# Mutating a minibinder against an SCP2 domain protein

The target is an SCP2 domain-containing protein from Hyphomicrobiales.

Target sequence: MTPSPDATDDAVTRAFAGLPALLDEAPRLVARGRLLDCDCLIGPMARPFHAAIRAGRIVELAPSPVLMRSWRFSYRATPQAWSAYWQAEPKPGWHDLLALTKRGEAVLEGDLHPFMAHLQYFKDLLALPRQHFAAAVS

Starting binder: GKRKKLRFRFRLTFEPGEDLKEIFKLFDREFESDNVVIVTLRYDVKEDVDEDEVREIARENMEQFGEDKLGEFEHEEIN

This is the structural model for those sequences.
Amino acid sequence: MTPSPDATDDAVTRAFAGLPALLDEAPRLVARGRLLDCDCLIGPMARPFHAAIRAGRIVELAPSPVLMRSWRFSYRATPQAWSAYWQAEPKPGWHDLLALTKRGEAVLEGDLHPFMAHLQYFKDLLALPRQHFAAAVS
Amino acid sequence: GKRKKLRFRFRLTFEPGEDLKEIFKLFDREFESDNVVIVTLRYDVKEDVDEDEVREIARENMEQFGEDKLGEFEHEEIN
């Protein structure tokens, strides 16, 4: 019943890879981040992406390895946590980015100022794959 | 271009019994009492950005805790 860990990791990686296109189709969300210019790491715990955000759009999303890229903050979570987070109606405790860090399923590190200053933007951004994720894994 | 740093402080008042230390664990915050917290948000924006526009974004971030919790907007400092 449960997909293998590798299958879950692959599905989560694909969901992140599609994130810039989803964001481009969400103009109200882009407008919410219009004052945000930030490089950050987002994604699966072991293989995050480097995202370059300018005026609320992801202008570049680079897959791991990301060792030669600078970033302000990193939000990484286990593939299982992302899978739970992206259910259409996620369970309490799995529905919120800060709940995931409290559970130990996500790690938030670095210079947290841009993340906290635009927290609603990042919550909405990282929830975008919820639109399609459950269908994609079935 | 040149950039500026803005700070916005919000006073939030909760019903007694909420665990404010846990709720605001990751925020730059100061507790006035068991049920009142002051949260500071910091922004680094281009010099020509309108402060009122930044204030809108800051308020939107704090509204996630409930508009009924958010007291009068506190003064901001520009550095």

Every structure and binding effect described here was predicted by computation, not measured.

## Helix contacts with the target's Arg34 and Lys102

The first mutant was Glu53Tyr, in the binder's second helix, where the glutamate formed a salt bridge with target Arg34 and lay against target Leu35. It ranked worse than the starting design. No reliable bound arrangement emerged, perhaps because tyrosine cannot supply the charge that paired with the arginine.

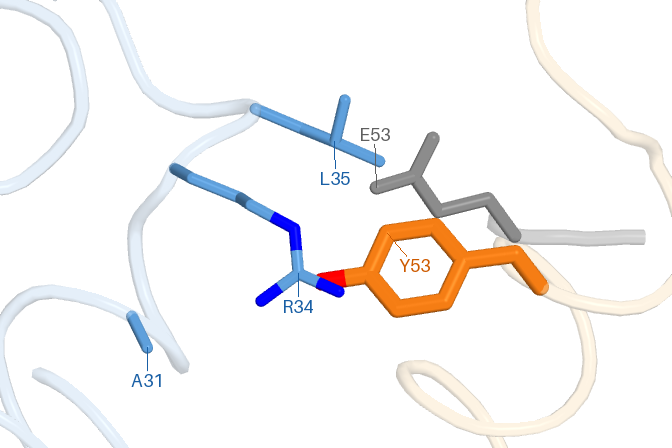
Glu53Tyr near target Ala31, Arg34 and Leu35, with the old side chain gray, the new one orange and target residues blue. Each close-up shows one of several predicted models, with close polar atoms joined by dashes; the discussion ignores those that don't recur across predictions.

Glu22Ala shortened a first-helix residue that rested against target Lys102. The mutation was predicted to be harmless but no improvement, so the starting design stayed. Alanine made no lasting contact, suggesting that the original one contributed little.

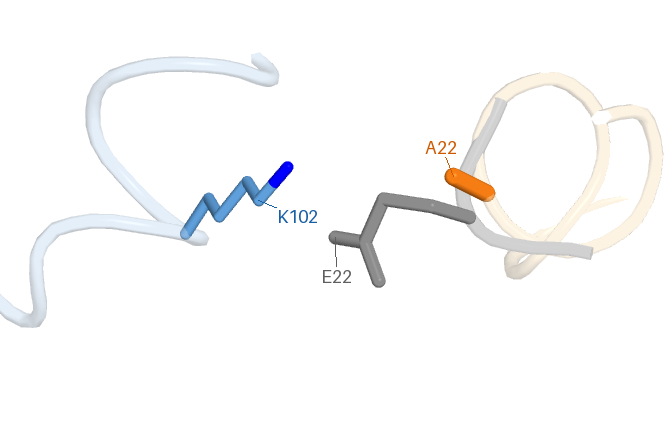
Glu22Ala beside target Lys102.

## The binder's loops

Leu26Tyr enlarged a loop residue that only grazed target Leu98, Thr101, Leu108 and Met116. It ranked far higher and became the best design so far. Tyrosine nestled against all of these and target Leu112, although binder Glu60 lost its salt bridge to target Arg32. The ring probably filled a largely hydrophobic patch that leucine could scarcely reach.

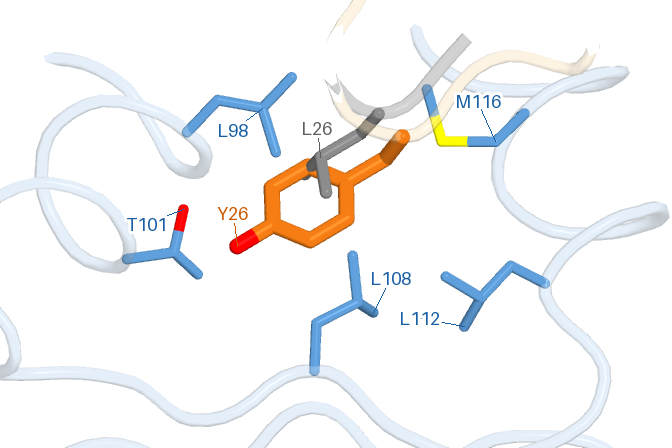
Leu26Tyr among target Leu98, Thr101, Leu108, Leu112 and Met116.

Glu15Asp altered a loop residue with no consistent target contact. This was predicted to be harmful and was dropped. Aspartate also stayed clear of the target, so the contacts do not explain the result.

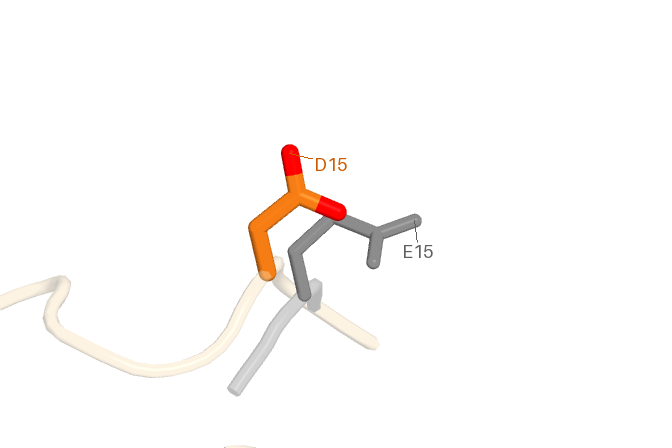
Glu15Asp, with no target residue close enough to draw.

## Around the target's His113 to Lys123

In the second helix, Gln64Glu put a charge on a residue that touched target Leu119 and hydrogen-bonded to target Lys123. It was predicted to diminish binding greatly. Glutamate lay against target Gln120 instead. Binder Glu60 regained its salt bridge, but Tyr26 lost target Leu98, Phe27 lost target Leu119, and Asn61 lost its hydrogen bond to the backbone of target Met116. The cost may have come from these wider disturbances.

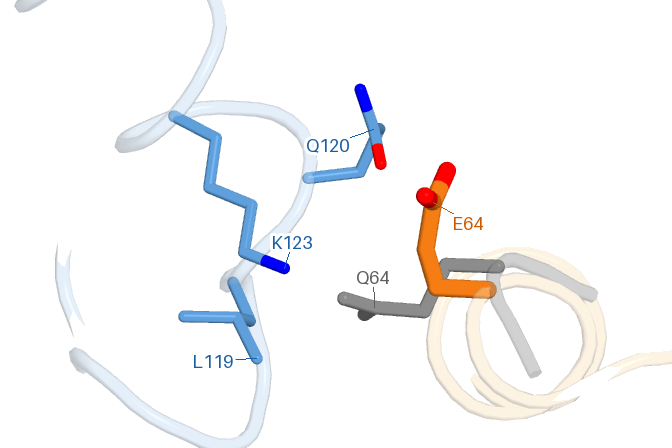
Gln64Glu near target Leu119, Gln120 and Lys123.

Asn61Leu replaced a nearby amide that hydrogen-bonded to the target backbone at Met116, Ala117, Leu119 and Gln120. The mutant ranked far lower, and its position on the target was uncertain. Leucine is similar in size but its side chain cannot hydrogen-bond, so the amide was probably an anchor.

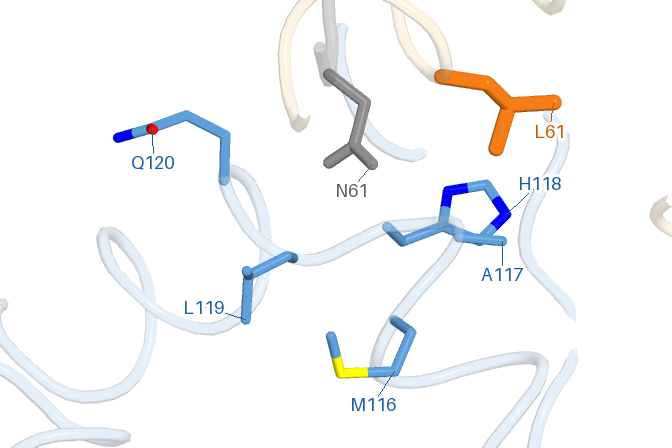
Asn61Leu beside target Met116, Ala117, His118, Leu119 and Gln120.

On the third strand, Tyr43Leu removed a ring that lay against target Ala117 and His118 and hydrogen-bonded to the Ala117 backbone. This was predicted to be very harmful. Again no dependable complex was found; leucine probably lacked the reach and flat face that suited this site.

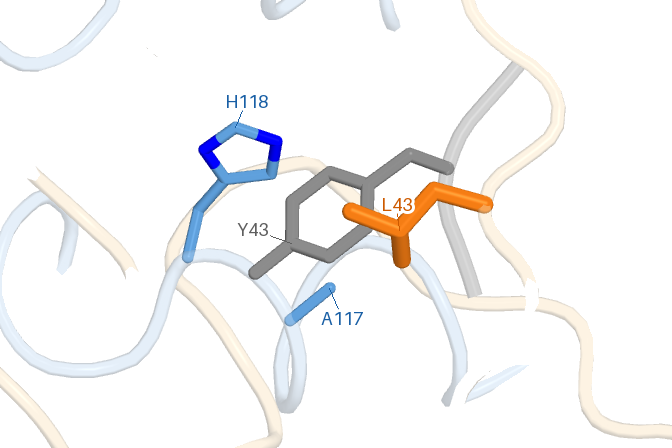
Tyr43Leu laid onto the earlier design's pose, with target Ala117 and His118.

The next mutant combined Lys25Glu, Phe27Tyr, Arg42Glu and Gln64Glu. In the loop, Lys25 had no regular partner and Phe27 touched target Met116 and Leu119. Arg42, on the third strand, hydrogen-bonded to target His113, while Gln64 met target Leu119 and Lys123. The combination ranked better, and all four mutations were carried forward.

Tyr27 kept target Met116 and Glu42 still touched target His113, while Glu25 and Glu64 had no persistent contacts. Binder Tyr26 gained a hydrogen bond to target Thr101 and binder Asp28 gained one to target His113, though Asn61 lost some contacts. The new bonds may have helped, but no single mutation can be credited. Gln64Glu, so costly alone, was accommodated in this company.

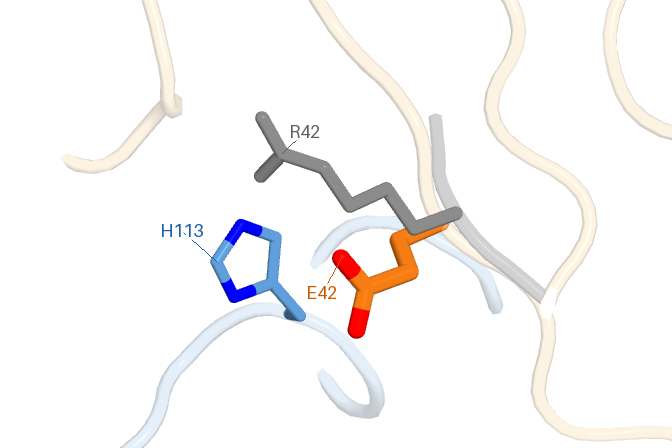
Arg42Glu beside target His113.

Glu42Leu, Tyr43Gln, Asp44Met and Glu53Gln then came together. The old residues had, respectively, touched target His113, lain against target Ala117 and His118, brushed target Leu35 and Arg72, and paired with target Arg34. The mutant ranked far worse and could not be placed reliably. Losing the Tyr43 ring and the Glu53 charge echoed earlier setbacks, but the effects cannot be separated.

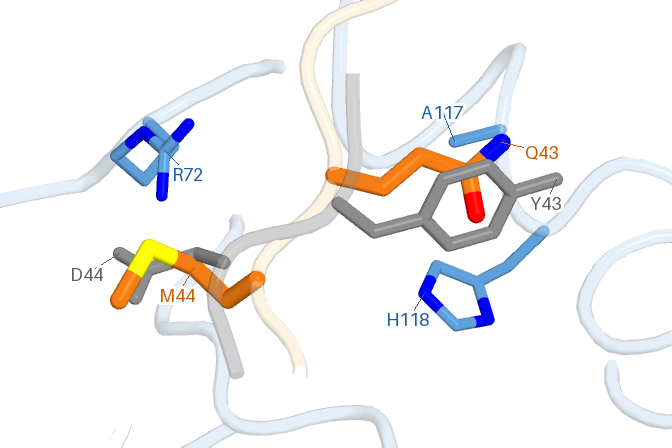
Tyr43Gln and Asp44Met laid onto the earlier design's pose, with target Arg72, Ala117 and His118.

## The target's Leu35 and histidines

Ile57Asp put an acid in the second helix, where isoleucine had leaned on target Leu35. It was predicted to boost binding and became the best design so far. Aspartate kept that contact, while binder Tyr43 lost its hydrogen bond to target Ala117. The contacts do not explain the gain, although a negative charge may suit the neighborhood of target Arg34.

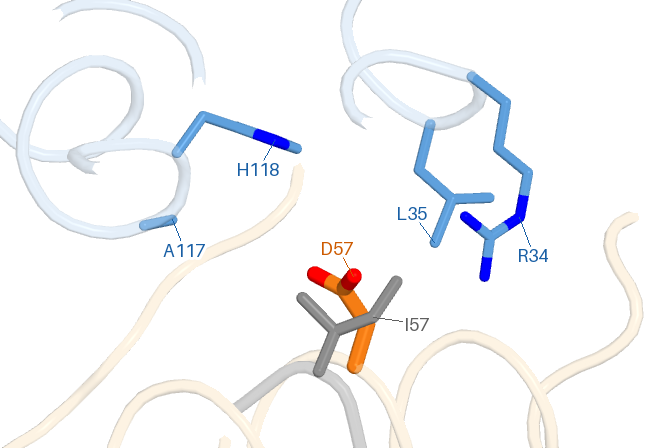
Ile57Asp near target Arg34, Leu35, Ala117 and His118.

Asp28Glu lengthened the loop residue that touched and hydrogen-bonded to target His113. The ranking hardly moved, and aspartate was retained. Glutamate preserved the hydrogen bond, so either acid seemed able to serve.

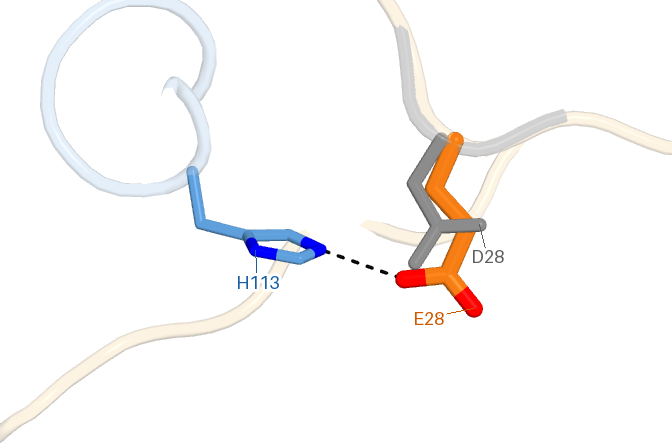
Asp28Glu beside target His113.

Tyr43Asn revisited the ring resting on target Ala117 and His118. This mutant ranked lower. Asparagine hydrogen-bonded to His118 but gave up the close packing. Together with the leucine result, this suggested that the ring's broad surface mattered more than a hydrogen bond.

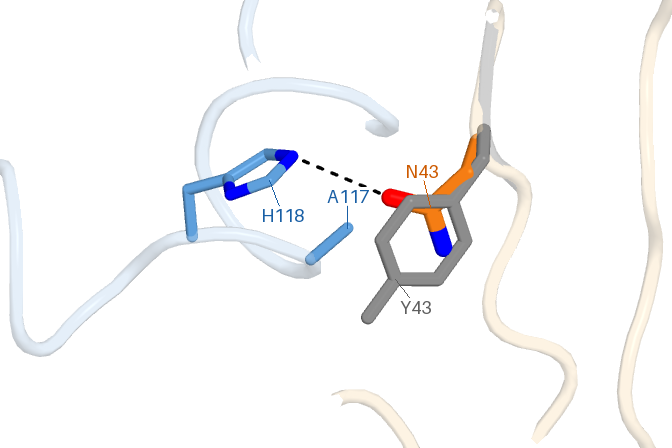
Tyr43Asn beside target Ala117 and His118.

Another mutant carried Arg3Gln, Leu41Phe, Val45Ile and Glu53Met. Arg3, on the first strand, had formed a salt bridge with target Asp37, and Glu53 one with target Arg34. On the third strand, Leu41 had skimmed target Met116 and Ala117, and Val45 target Leu35. The set was predicted to diminish binding sharply. Phe41 pressed against Met116 and Ala117, but Gln3 and Ile45 made no lasting contact and Met53 only a faint one. Binder Asp57 took over the pairing with target Arg34. The lost salt bridges are plausible causes, though neither was isolated here.

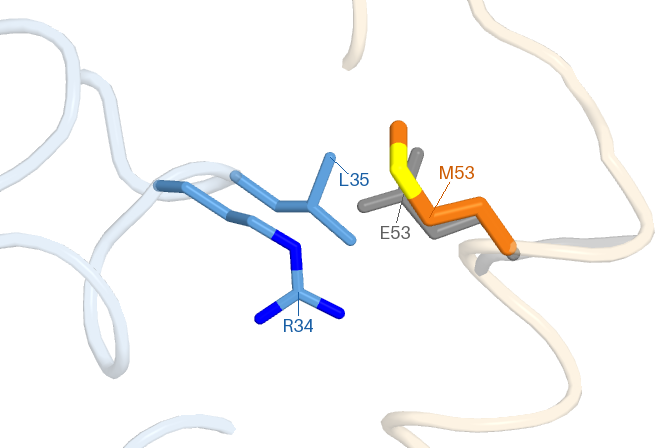
Glu53Met beside target Arg34 and Leu35.

## The target's Met116 and its surroundings

Tyr27Asp exchanged the loop ring lying on target Met116 for a small acid. It ranked far worse. Aspartate left the target and the binder shifted, making some new contacts but losing those of Glu22 with target Lys102 and Glu53 with target Leu35. A short, charged side chain probably could not cover the hydrophobic methionine.

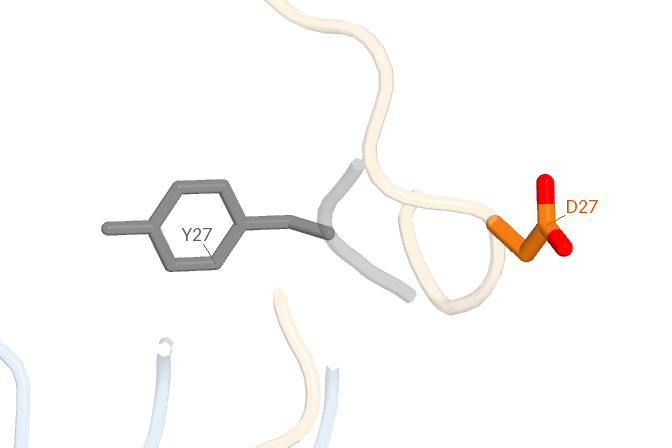
Tyr27Asp, with the old binder laid onto the new pose and no target residue close enough to draw.

Tyr27Trp put a larger ring at the same contact with target Met116. It was predicted to be harmless, with no clear gain, so tyrosine stayed. Tryptophan touched Met116 and also reached target Leu119, suggesting that having a ring mattered more than its size.

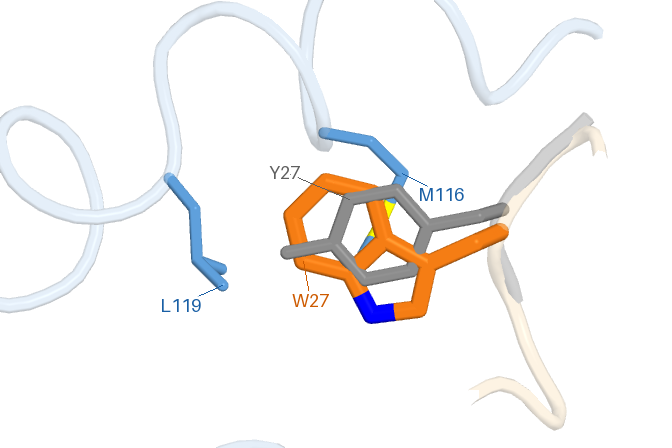
Tyr27Trp beside target Met116 and Leu119.

Leu41Tyr enlarged the strand residue that lightly met target Met116 and Ala117. It was predicted to be harmful. Tyrosine settled against Ala117, but binder Asn61 lost its hydrogen bond to the target's Met116 backbone, perhaps through crowding.

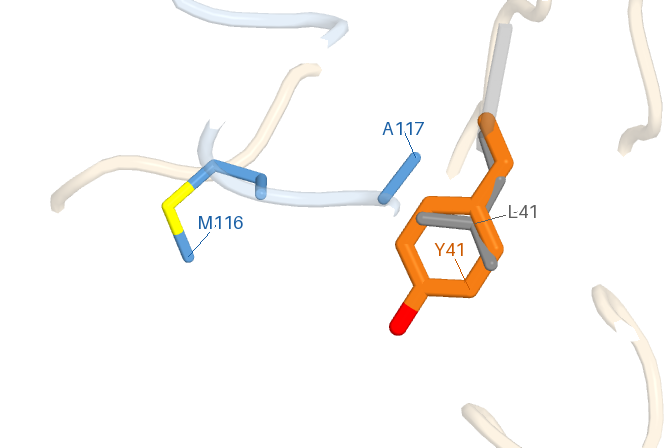
Leu41Tyr beside target Met116 and Ala117.

Arg3Glu, Glu22Asp, Tyr27Glu and Glu53Asp were made together. Arg3, Glu22 and Glu53 had formed salt bridges with target Asp37, Lys102 and Arg34, respectively, and Tyr27 had covered target Met116. The mutant ranked lower. Of the new residues, only Asp53 kept its partner. The binder shifted, and its Tyr26 lost target Leu98, Thr101 and Leu108. An acid at position 27 may again have contributed, but so may the other mutations.

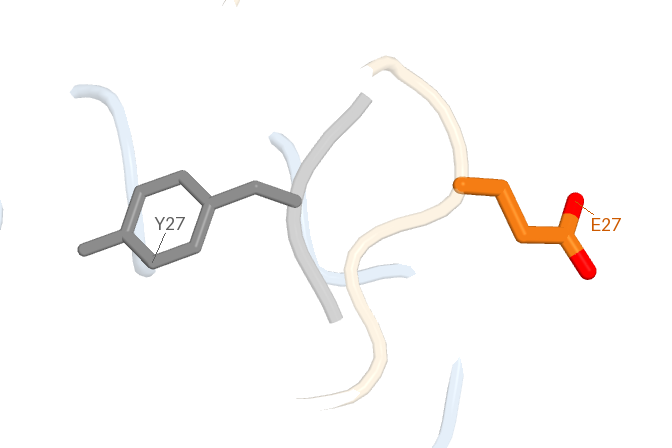
Tyr27Glu, with the old binder laid onto the new pose and no target residue close enough to draw.

Asp57Glu extended the acid beside target Leu35. It ranked about the same and was not adopted. Glutamate kept that contact, while binder Tyr43 regained its hydrogen bond to target Ala117 and binder Val54 lost Leu35. The acid's length seemed to matter little.

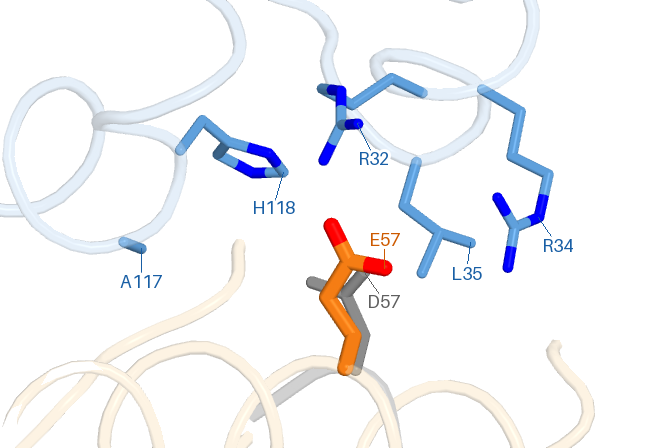
Asp57Glu near target Arg32, Arg34, Leu35, Ala117 and His118.

## The whole interface

The best design overall carried Lys25Glu, Leu26Tyr, Phe27Tyr, Arg42Glu, Ile57Asp and Gln64Glu. It ranked far higher than the start, and its interface was predicted with confidence.

Final binder: GKRKKLRFRFRLTFEPGEDLKEIFEYYDREFESDNVVIVTLEYDVKEDVDEDEVREDARENMEEFGEDKLGEFEHEEIN

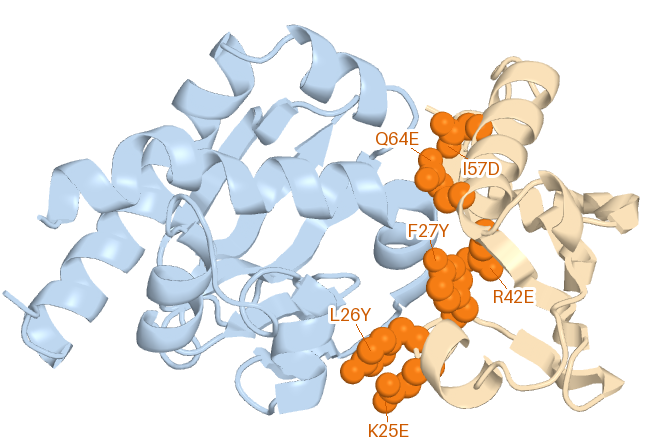
The final complex, with the target pale blue, the binder pale orange and side chains that differ from the start as orange spheres.

The predictions favor a binder with aromatic side chains at three sites: Tyr26 in the target patch of Leu98, Thr101, Leu108, Leu112 and Met116; tyrosine or tryptophan at 27 over target Met116; and Tyr43 against target Ala117 and His118. They also favor Asn61 for hydrogen bonds to the target backbone, and acids at binder positions 53 and 57 near target Arg34 and Leu35. Either acid suits position 28, facing target His113. Binder Arg3 pairs with target Asp37, though its value was never tested alone, and the contact with target Lys102 looked dispensable in the starting design.

The predictions argue against an acid at binder position 27, smaller side chains at 43, leucine at 61, tyrosine at 41 or 53, and introducing glutamate at 64 on its own.